# Minibinder edits against xylose isomerase

The target was xylose isomerase from Pseudomonadota.

Target sequence: MQKLEVFQSIWGMERRRPDGHEWPIEEQVEMLKDAGYAGMDLLTGVTDGARKAQKLLSKAGLACTACAFPKSVEGFQSDIDMAMELGARHLNVIGQMYPMTVAEGADIIKRWLEMADQAGMPCMIETHRDCITTDMLYTLQLMEAVPEMKVCADLSHFVVAREFTWPIPTRDEHWIQQVLDRSVAFQGRVASREQVQIQLDFPQQQGWVTRFRQWWEDGIRKWRYREAPDATLNFLIELGPPPYAITDKDGWELSDRWEEGLVIKGWIEEIWARLEVEGKANQD

Starting binder sequence: MYEKLKKLAEIYGPNSIIGIIYRVIKEQYEELGEVSEKEAVEKAIVYAQKFGLDLEDRLEELA

Co-folded model of the target and the binder:
Amino acid sequence: MQKLEVFQSIWGMERRRPDGHEWPIEEQVEMLKDAGYAGMDLLTGVTDGARKAQKLLSKAGLACTACAFPKSVEGFQSDIDMAMELGARHLNVIGQMYPMTVAEGADIIKRWLEMADQAGMPCMIETHRDCITTDMLYTLQLMEAVPEMKVCADLSHFVVAREFTWPIPTRDEHWIQQVLDRSVAFQGRVASREQVQIQLDFPQQQGWVTRFRQWWEDGIRKWRYREAPDATLNFLIELGPPPYAITDKDGWELSDRWEEGLVIKGWIEEIWARLEVEGKANQD
Amino acid sequence: MYEKLKKLAEIYGPNSIIGIIYRVIKEQYEELGEVSEKEAVEKAIVYAQKFGLDLEDRLEELA
């Protein structure tokens, strides 16, 4: 049976206390456990911090995923080694390299994927601003040139980078569906055309909220049709602190990212439940 | 390396990406004692990467 596992970003936990301060990592882990998260996404570049978090997660019966920002092909090995040490469910790559041609970019991605495969680490490439996947059309060409490329879909970056209009043009929708065709993991963040991260309950944002929920459903449906009957989908709640989060003039966030994360988690769990019913009907 | 981060935050100002990251890290390291100096620097570098900023290179260049 296919499984859904929802993770929380360690970066997204920054500055979440109502008084504007930080929760200690021990408390963050207990909050995740109490809320029913599968675990936490850790950052390979924060070495001792990731090790400490992993030990606490393991003690609580929780898992981890890993995220890395390699700046070279050869430098990626240290991220792989850390992800293996952490026992991460996957290694998500935000690749900070800027090749000028599809051929060069394809070579870099092929080498990263080969290195991870040699270690036995499931690896995917995240769609993200100011990295190898910053441009949506270039990313589509990379995906064509590298058939083994698996995507972690963070669609918020494409919405802002391409300034998606409302209503969304048919061409942009088509290109998003191609990204979703290759998506094996997802980042839970809603954007508008001008803001990479928006408040989920603001009336002016409801068109974008509806659209992202539909894109996540489309992507998860495609994933369930494509992937093995025992595969696990990792979905990451990733609501970053300021300046991703919008603040008032005094620097206070305009919404509660912990509660918003629970809202997104609930949406994804409801989508998953509906798709399980749909999948059963199709098998019969 | 932490003192270099502090110096860069002063140079770029409190509303820069480096300044914003520094304030978060300062609270965790100096005020709360929840992270070591090494971890504080590593966090700053990785958080800067969320914004496409190679802070590690900037820290190495600062004499």

All structures and outcomes below are computed predictions, and none has been checked by experiment.

## K to F at position 50

The first candidate changed K to F at position 50, in the binder's third helix, and was predicted to bind more tightly. K50 had rested against target W11 and F69 and formed a salt bridge with E238. F50 gave up that bridge, kept both aromatic neighbors, and added packing on target L43 and a backbone hydrogen bond to Y244. This largely nonpolar patch probably suited a ring better than a charge. The candidate became the incumbent.

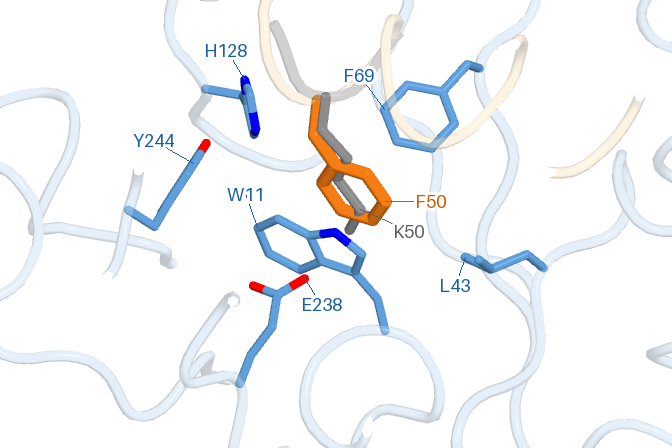
K to F at position 50 near target W11, L43, F69 and E238, with the old side chain gray, the new one orange and target residues blue. Dashes in these pictures mark polar contacts in a single prediction; the text counts only contacts that most of the models share.

## K to R at position 38

Changing K to R at position 38, in helix 3, was predicted to be harmless but no improvement. R38 preserved the salt bridge with target D48 and added a hydrogen bond to T47. Either positive side chain seemed to serve, and the incumbent stayed.

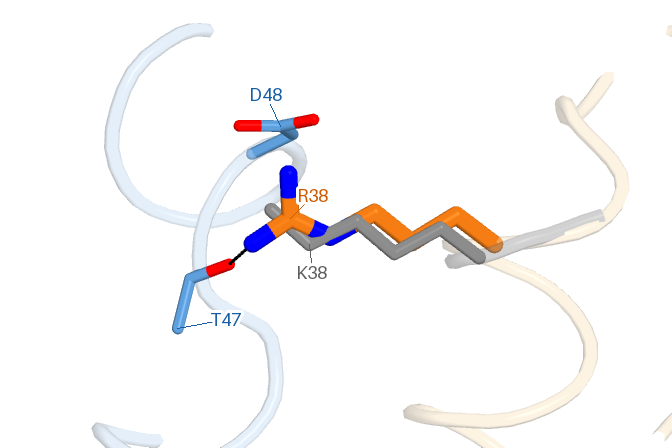
K to R at position 38, beside target T47 and D48.

## V to M at position 46

The edit from V to M at position 46, also in helix 3, was predicted to be harmful. Valine had nestled against the target's L43, G45, V46 and F69. Methionine no longer touched F69, and binder Q49 lost its hydrogen bond to that residue's backbone. A compact side chain probably fitted better, so valine stayed.

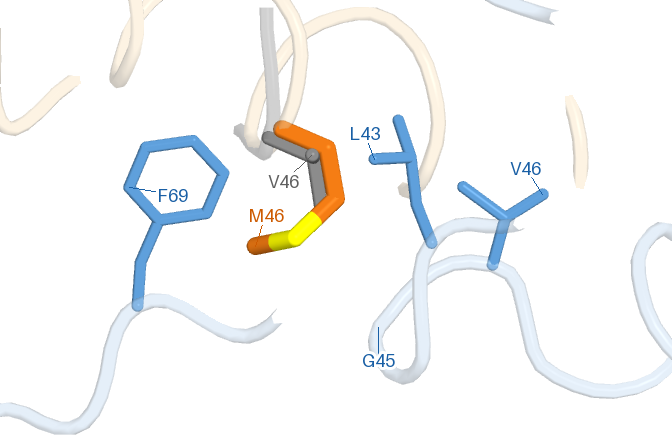
V to M at position 46, among target L43, G45, V46 and F69.

## E to Q at position 27, Q to D at position 49

With E to Q at position 27 and Q to D at position 49, the candidate was expected to be a weaker binder. In helix 2, neutral Q27 lost the glutamate's salt bridge with target R16. In helix 3, D49 lost the hydrogen bond to target F69's backbone and paired with K71, while binder E56 lost its own bridge to K71. The new ion pair may only have replaced an existing one. Neither edit was kept.

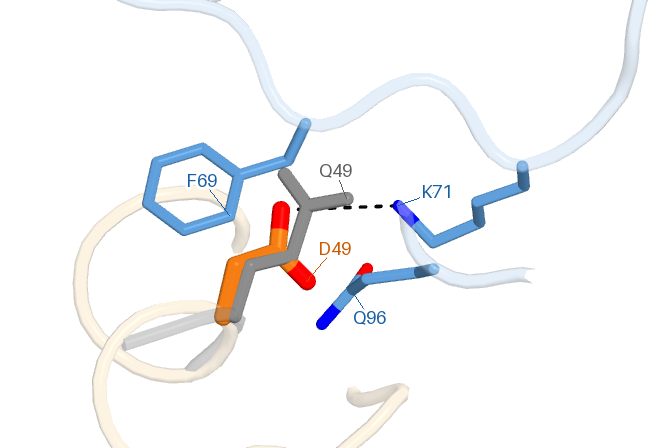
Q to D at position 49, with target F69, K71 and Q96.

## Q to R at position 49

Q to R at position 49 left predicted binding about the same. Arginine still touched target F69 and hydrogen-bonded to Q96. It added packing on K71, but brought like charges together and gave up the bond to F69's backbone. These effects may have canceled out, and the incumbent stood.

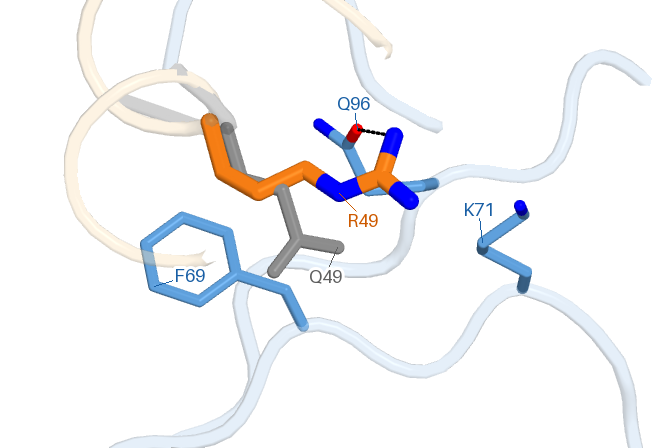
Q to R at position 49, with target F69, K71 and Q96.

## E to S at position 42, E to I at position 56

This candidate combined E to S at position 42 with E to I at position 56 and was predicted to bind much more weakly. E42, in helix 3, had lain against target V46 and hydrogen-bonded to T47, whereas serine only grazed G45. In helix 4, isoleucine could not replace E56's salt bridge with target K71. Binder K38 also lost its bridge to target D48. The combined loss of polar contacts was a plausible cause, and both edits were dropped.

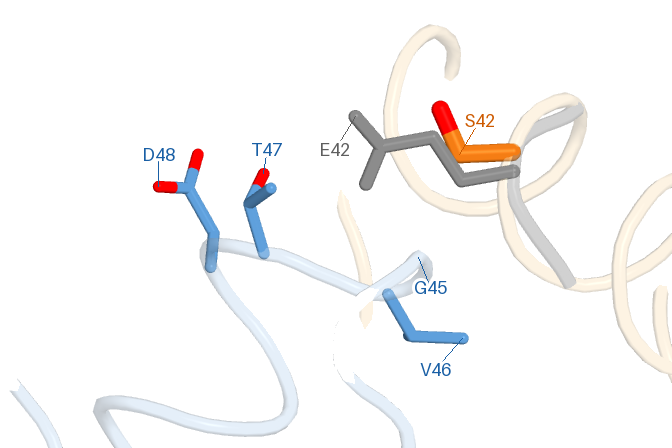
E to S at position 42, near target G45, V46, T47 and D48.

## Q to S at position 49, F to H at position 51

Together, Q to S at position 49 and F to H at position 51 were predicted to be helpful. Serine kept contact with target F69 and a hydrogen bond to Q96, though not the bond to F69's backbone. At the end of helix 3, histidine lay against target P243 and Y244 as phenylalanine had, and binder I17 gained contact with P243. The contacts did not clearly explain the gain. Both edits entered the incumbent.

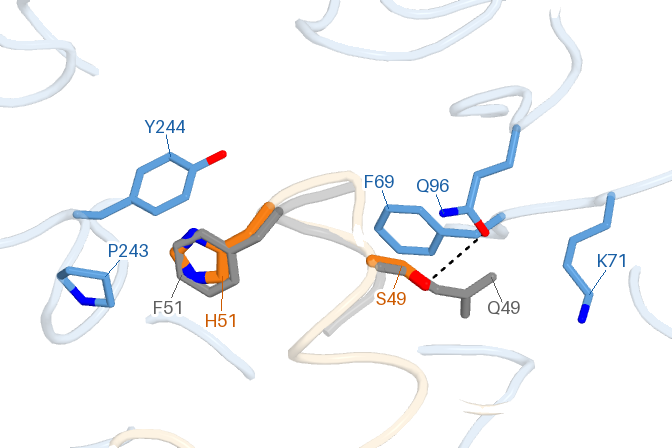
Q to S at position 49 and F to H at position 51, with target F69, Q96, P243 and Y244.

## E to S at position 34, V to F at position 46

The candidate carrying E to S at position 34 and V to F at position 46 was expected to be a far weaker binder. It could not be placed reliably on the target, so its contacts were unknown. E34, in a loop, had only brushed target P24, while the binder's V46 had been closely packed. Crowding by the ring was the likelier cause, consistent with the methionine result, but was not isolated. The incumbent remained.

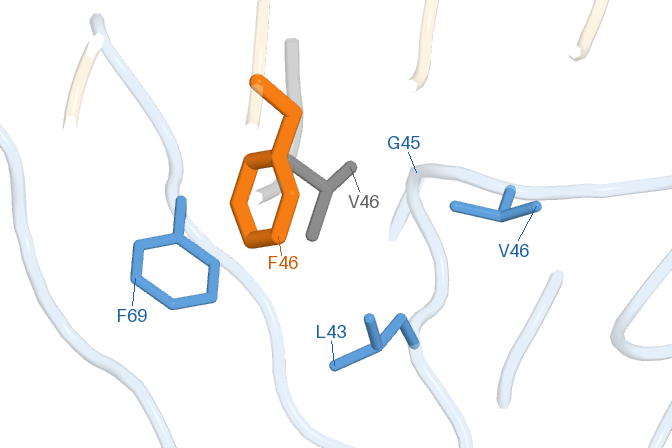
V to F at position 46, with target L43, G45, V46 and F69.

## Q to M at position 28, Y to L at position 47, H to I at position 51

Changing Q to M at position 28, Y to L at position 47 and H to I at position 51 was predicted to be very harmful. Q28 in helix 2 and Y47 in helix 3 had both hydrogen-bonded to target E14, which their nonpolar replacements could not do. L47 also scarcely reached target W11, although I51 still rested on P243 and Y244. Depriving E14 of these partners probably mattered. None of the edits was kept.

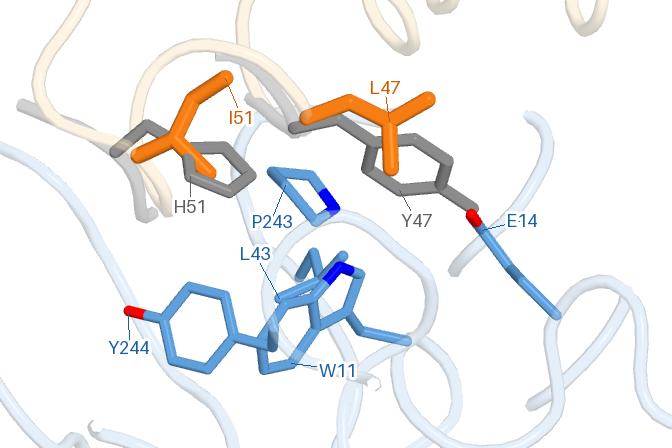
Y to L at position 47 and H to I at position 51, with target W11, E14, P243 and Y244.

## E to G at position 27, E to R at position 34, E to D at position 42

A candidate with E to G at position 27, E to R at position 34 and E to D at position 42 was predicted to bind more tightly. Glycine removed a negative charge near target E22. R34 reached from its loop to lie on target P24 and hydrogen-bond to E22's backbone. The shorter D42 still touched target V46 but let go of T47, which gained a hydrogen bond from binder K38. Binder L32 also settled against target H21. Less repulsion and a new loop contact may both have helped, and all three edits were carried forward.

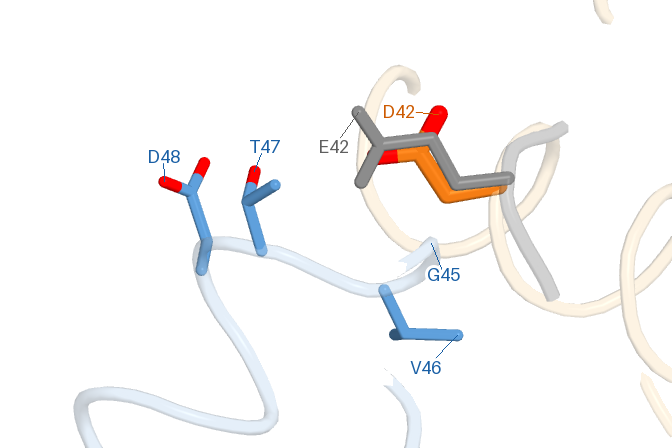
E to D at position 42, near target G45, V46, T47 and D48.

## L to M at position 32, R to H at position 34, F to L at position 50

Predicted binding was much weaker after L to M at position 32, R to H at position 34 and F to L at position 50. M32, in helix 2, lost leucine's hold on target H21. H34 hydrogen-bonded to target E22 but no longer covered P24, and L50 kept W11 and F69 but missed L43. Packing thinned at every edited site, so no single edit could be blamed. The incumbent was retained.

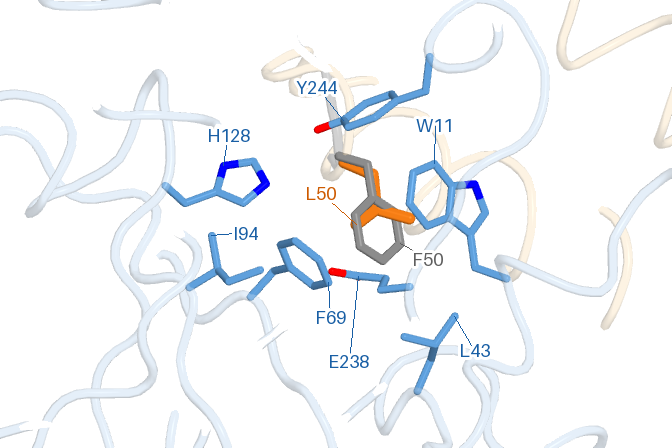
F to L at position 50, with target W11, L43, F69 and Y244.

## S to L at position 49, F to V at position 50

The pairing of S to L at position 49 and F to V at position 50 was predicted to be harmful. L49 touched target Q96 as well as serine's neighbor F69. V50 contacted target W11, F69 and Y244, but lost L43 and the backbone hydrogen bond to Y244. Valine may have been too small for the patch, although L49 could also have contributed. Both edits were discarded.

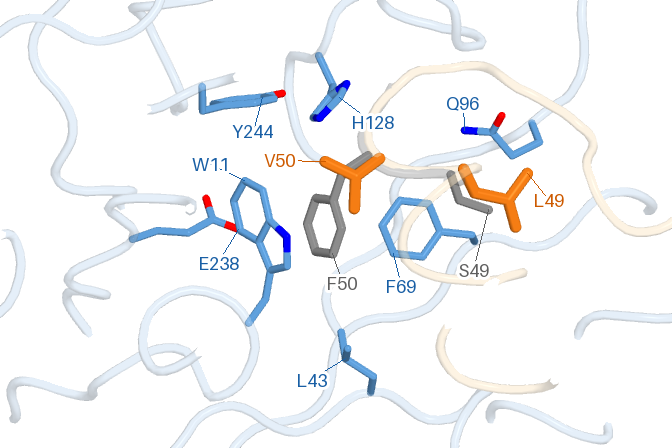
S to L at position 49 and F to V at position 50, with target W11, L43, F69, Q96 and Y244.

## Q to N at position 28, Y to I at position 47, G to E at position 52

Edits of Q to N at position 28, Y to I at position 47 and G to E at position 52 gave a candidate expected to be a much weaker binder. Neither N28 nor I47 hydrogen-bonded to target E14, and binder L32 and R34 lost contacts with target H21 and E22. In the loop after helix 3, where glycine had made little contact, E52 gained a salt bridge with target R129 and a hydrogen bond to Y244. Those additions apparently could not offset the losses, and the incumbent stayed.

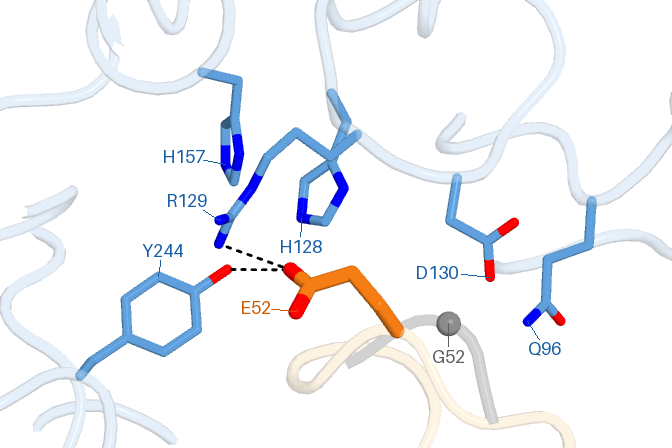
G to E at position 52, near target H128, R129, D130 and Y244.

## E to S at position 39, S to L at position 49

With E to S at position 39 and S to L at position 49, the candidate was predicted to bind more weakly. E39, in helix 3, had rested on target G49, which the shorter serine hardly reached. L49 touched only target F69, as serine had, so its bulk added no new partner. Either edit could have been responsible, and neither was adopted.

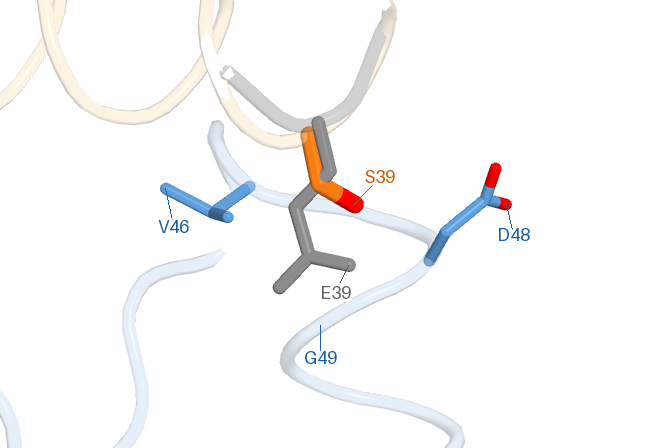
E to S at position 39, with target V46, D48 and G49.

## R to K at position 34

On its own, R to K at position 34 was predicted to be harmful. Lysine kept the charge but lost the hydrogen bond to target E22's backbone and only skimmed P24. Binder L32 also left target H21. Arginine's broad guanidinium group therefore seemed to offer more than charge alone, and R34 stayed.

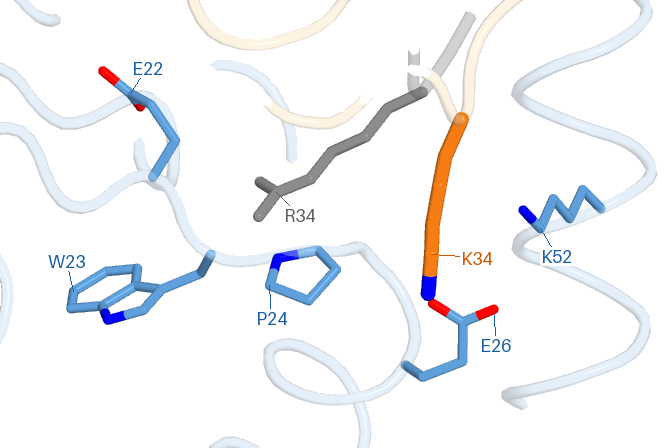
R to K at position 34, near target E22, P24, E26 and K52.

## The resulting design

The best design was the incumbent carrying G27, R34, D42, S49, F50 and H51. It had a confidently modelled interface and was predicted to bind far more tightly than the start.

Final binder sequence: MYEKLKKLAEIYGPNSIIGIIYRVIKGQYEELGRVSEKEAVDKAIVYASFHGLDLEDRLEELA

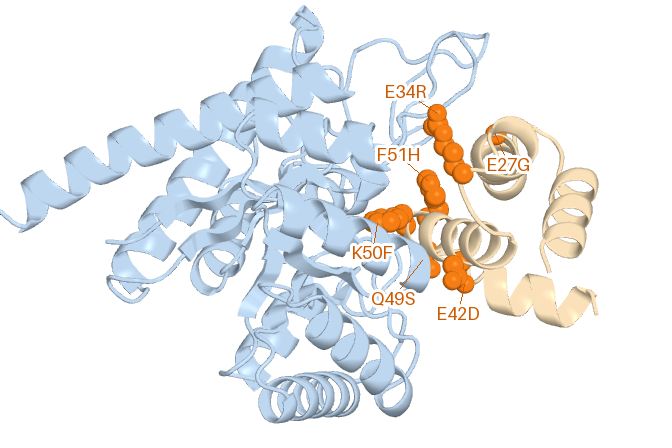
The final complex, with the target pale blue, the binder pale orange and side chains that differ from the start as orange spheres.

## What the predictions favored

Helix 3 carried most of the interface. The predictions favored an aromatic ring at binder position 50, against target W11, L43 and F69, and a compact valine at position 46. In the loop, they preferred arginine to lysine at position 34, beside target E22 and P24.

Evidence from combined edits supported keeping binder Q28 and Y47 as hydrogen-bond donors to target E14, which also paired with binder K43. The favored design had acidic residues at positions 54 and 56 facing target K71, histidine at 51 on P243 and Y244, serine at 49, and no negative charge at 27. Position 38 accepted lysine or arginine.

The changes to avoid were larger side chains at binder position 46, smaller aliphatic ones at 50, and combinations that removed hydrogen bonds to target E14 or stripped the acids from both 42 and 56.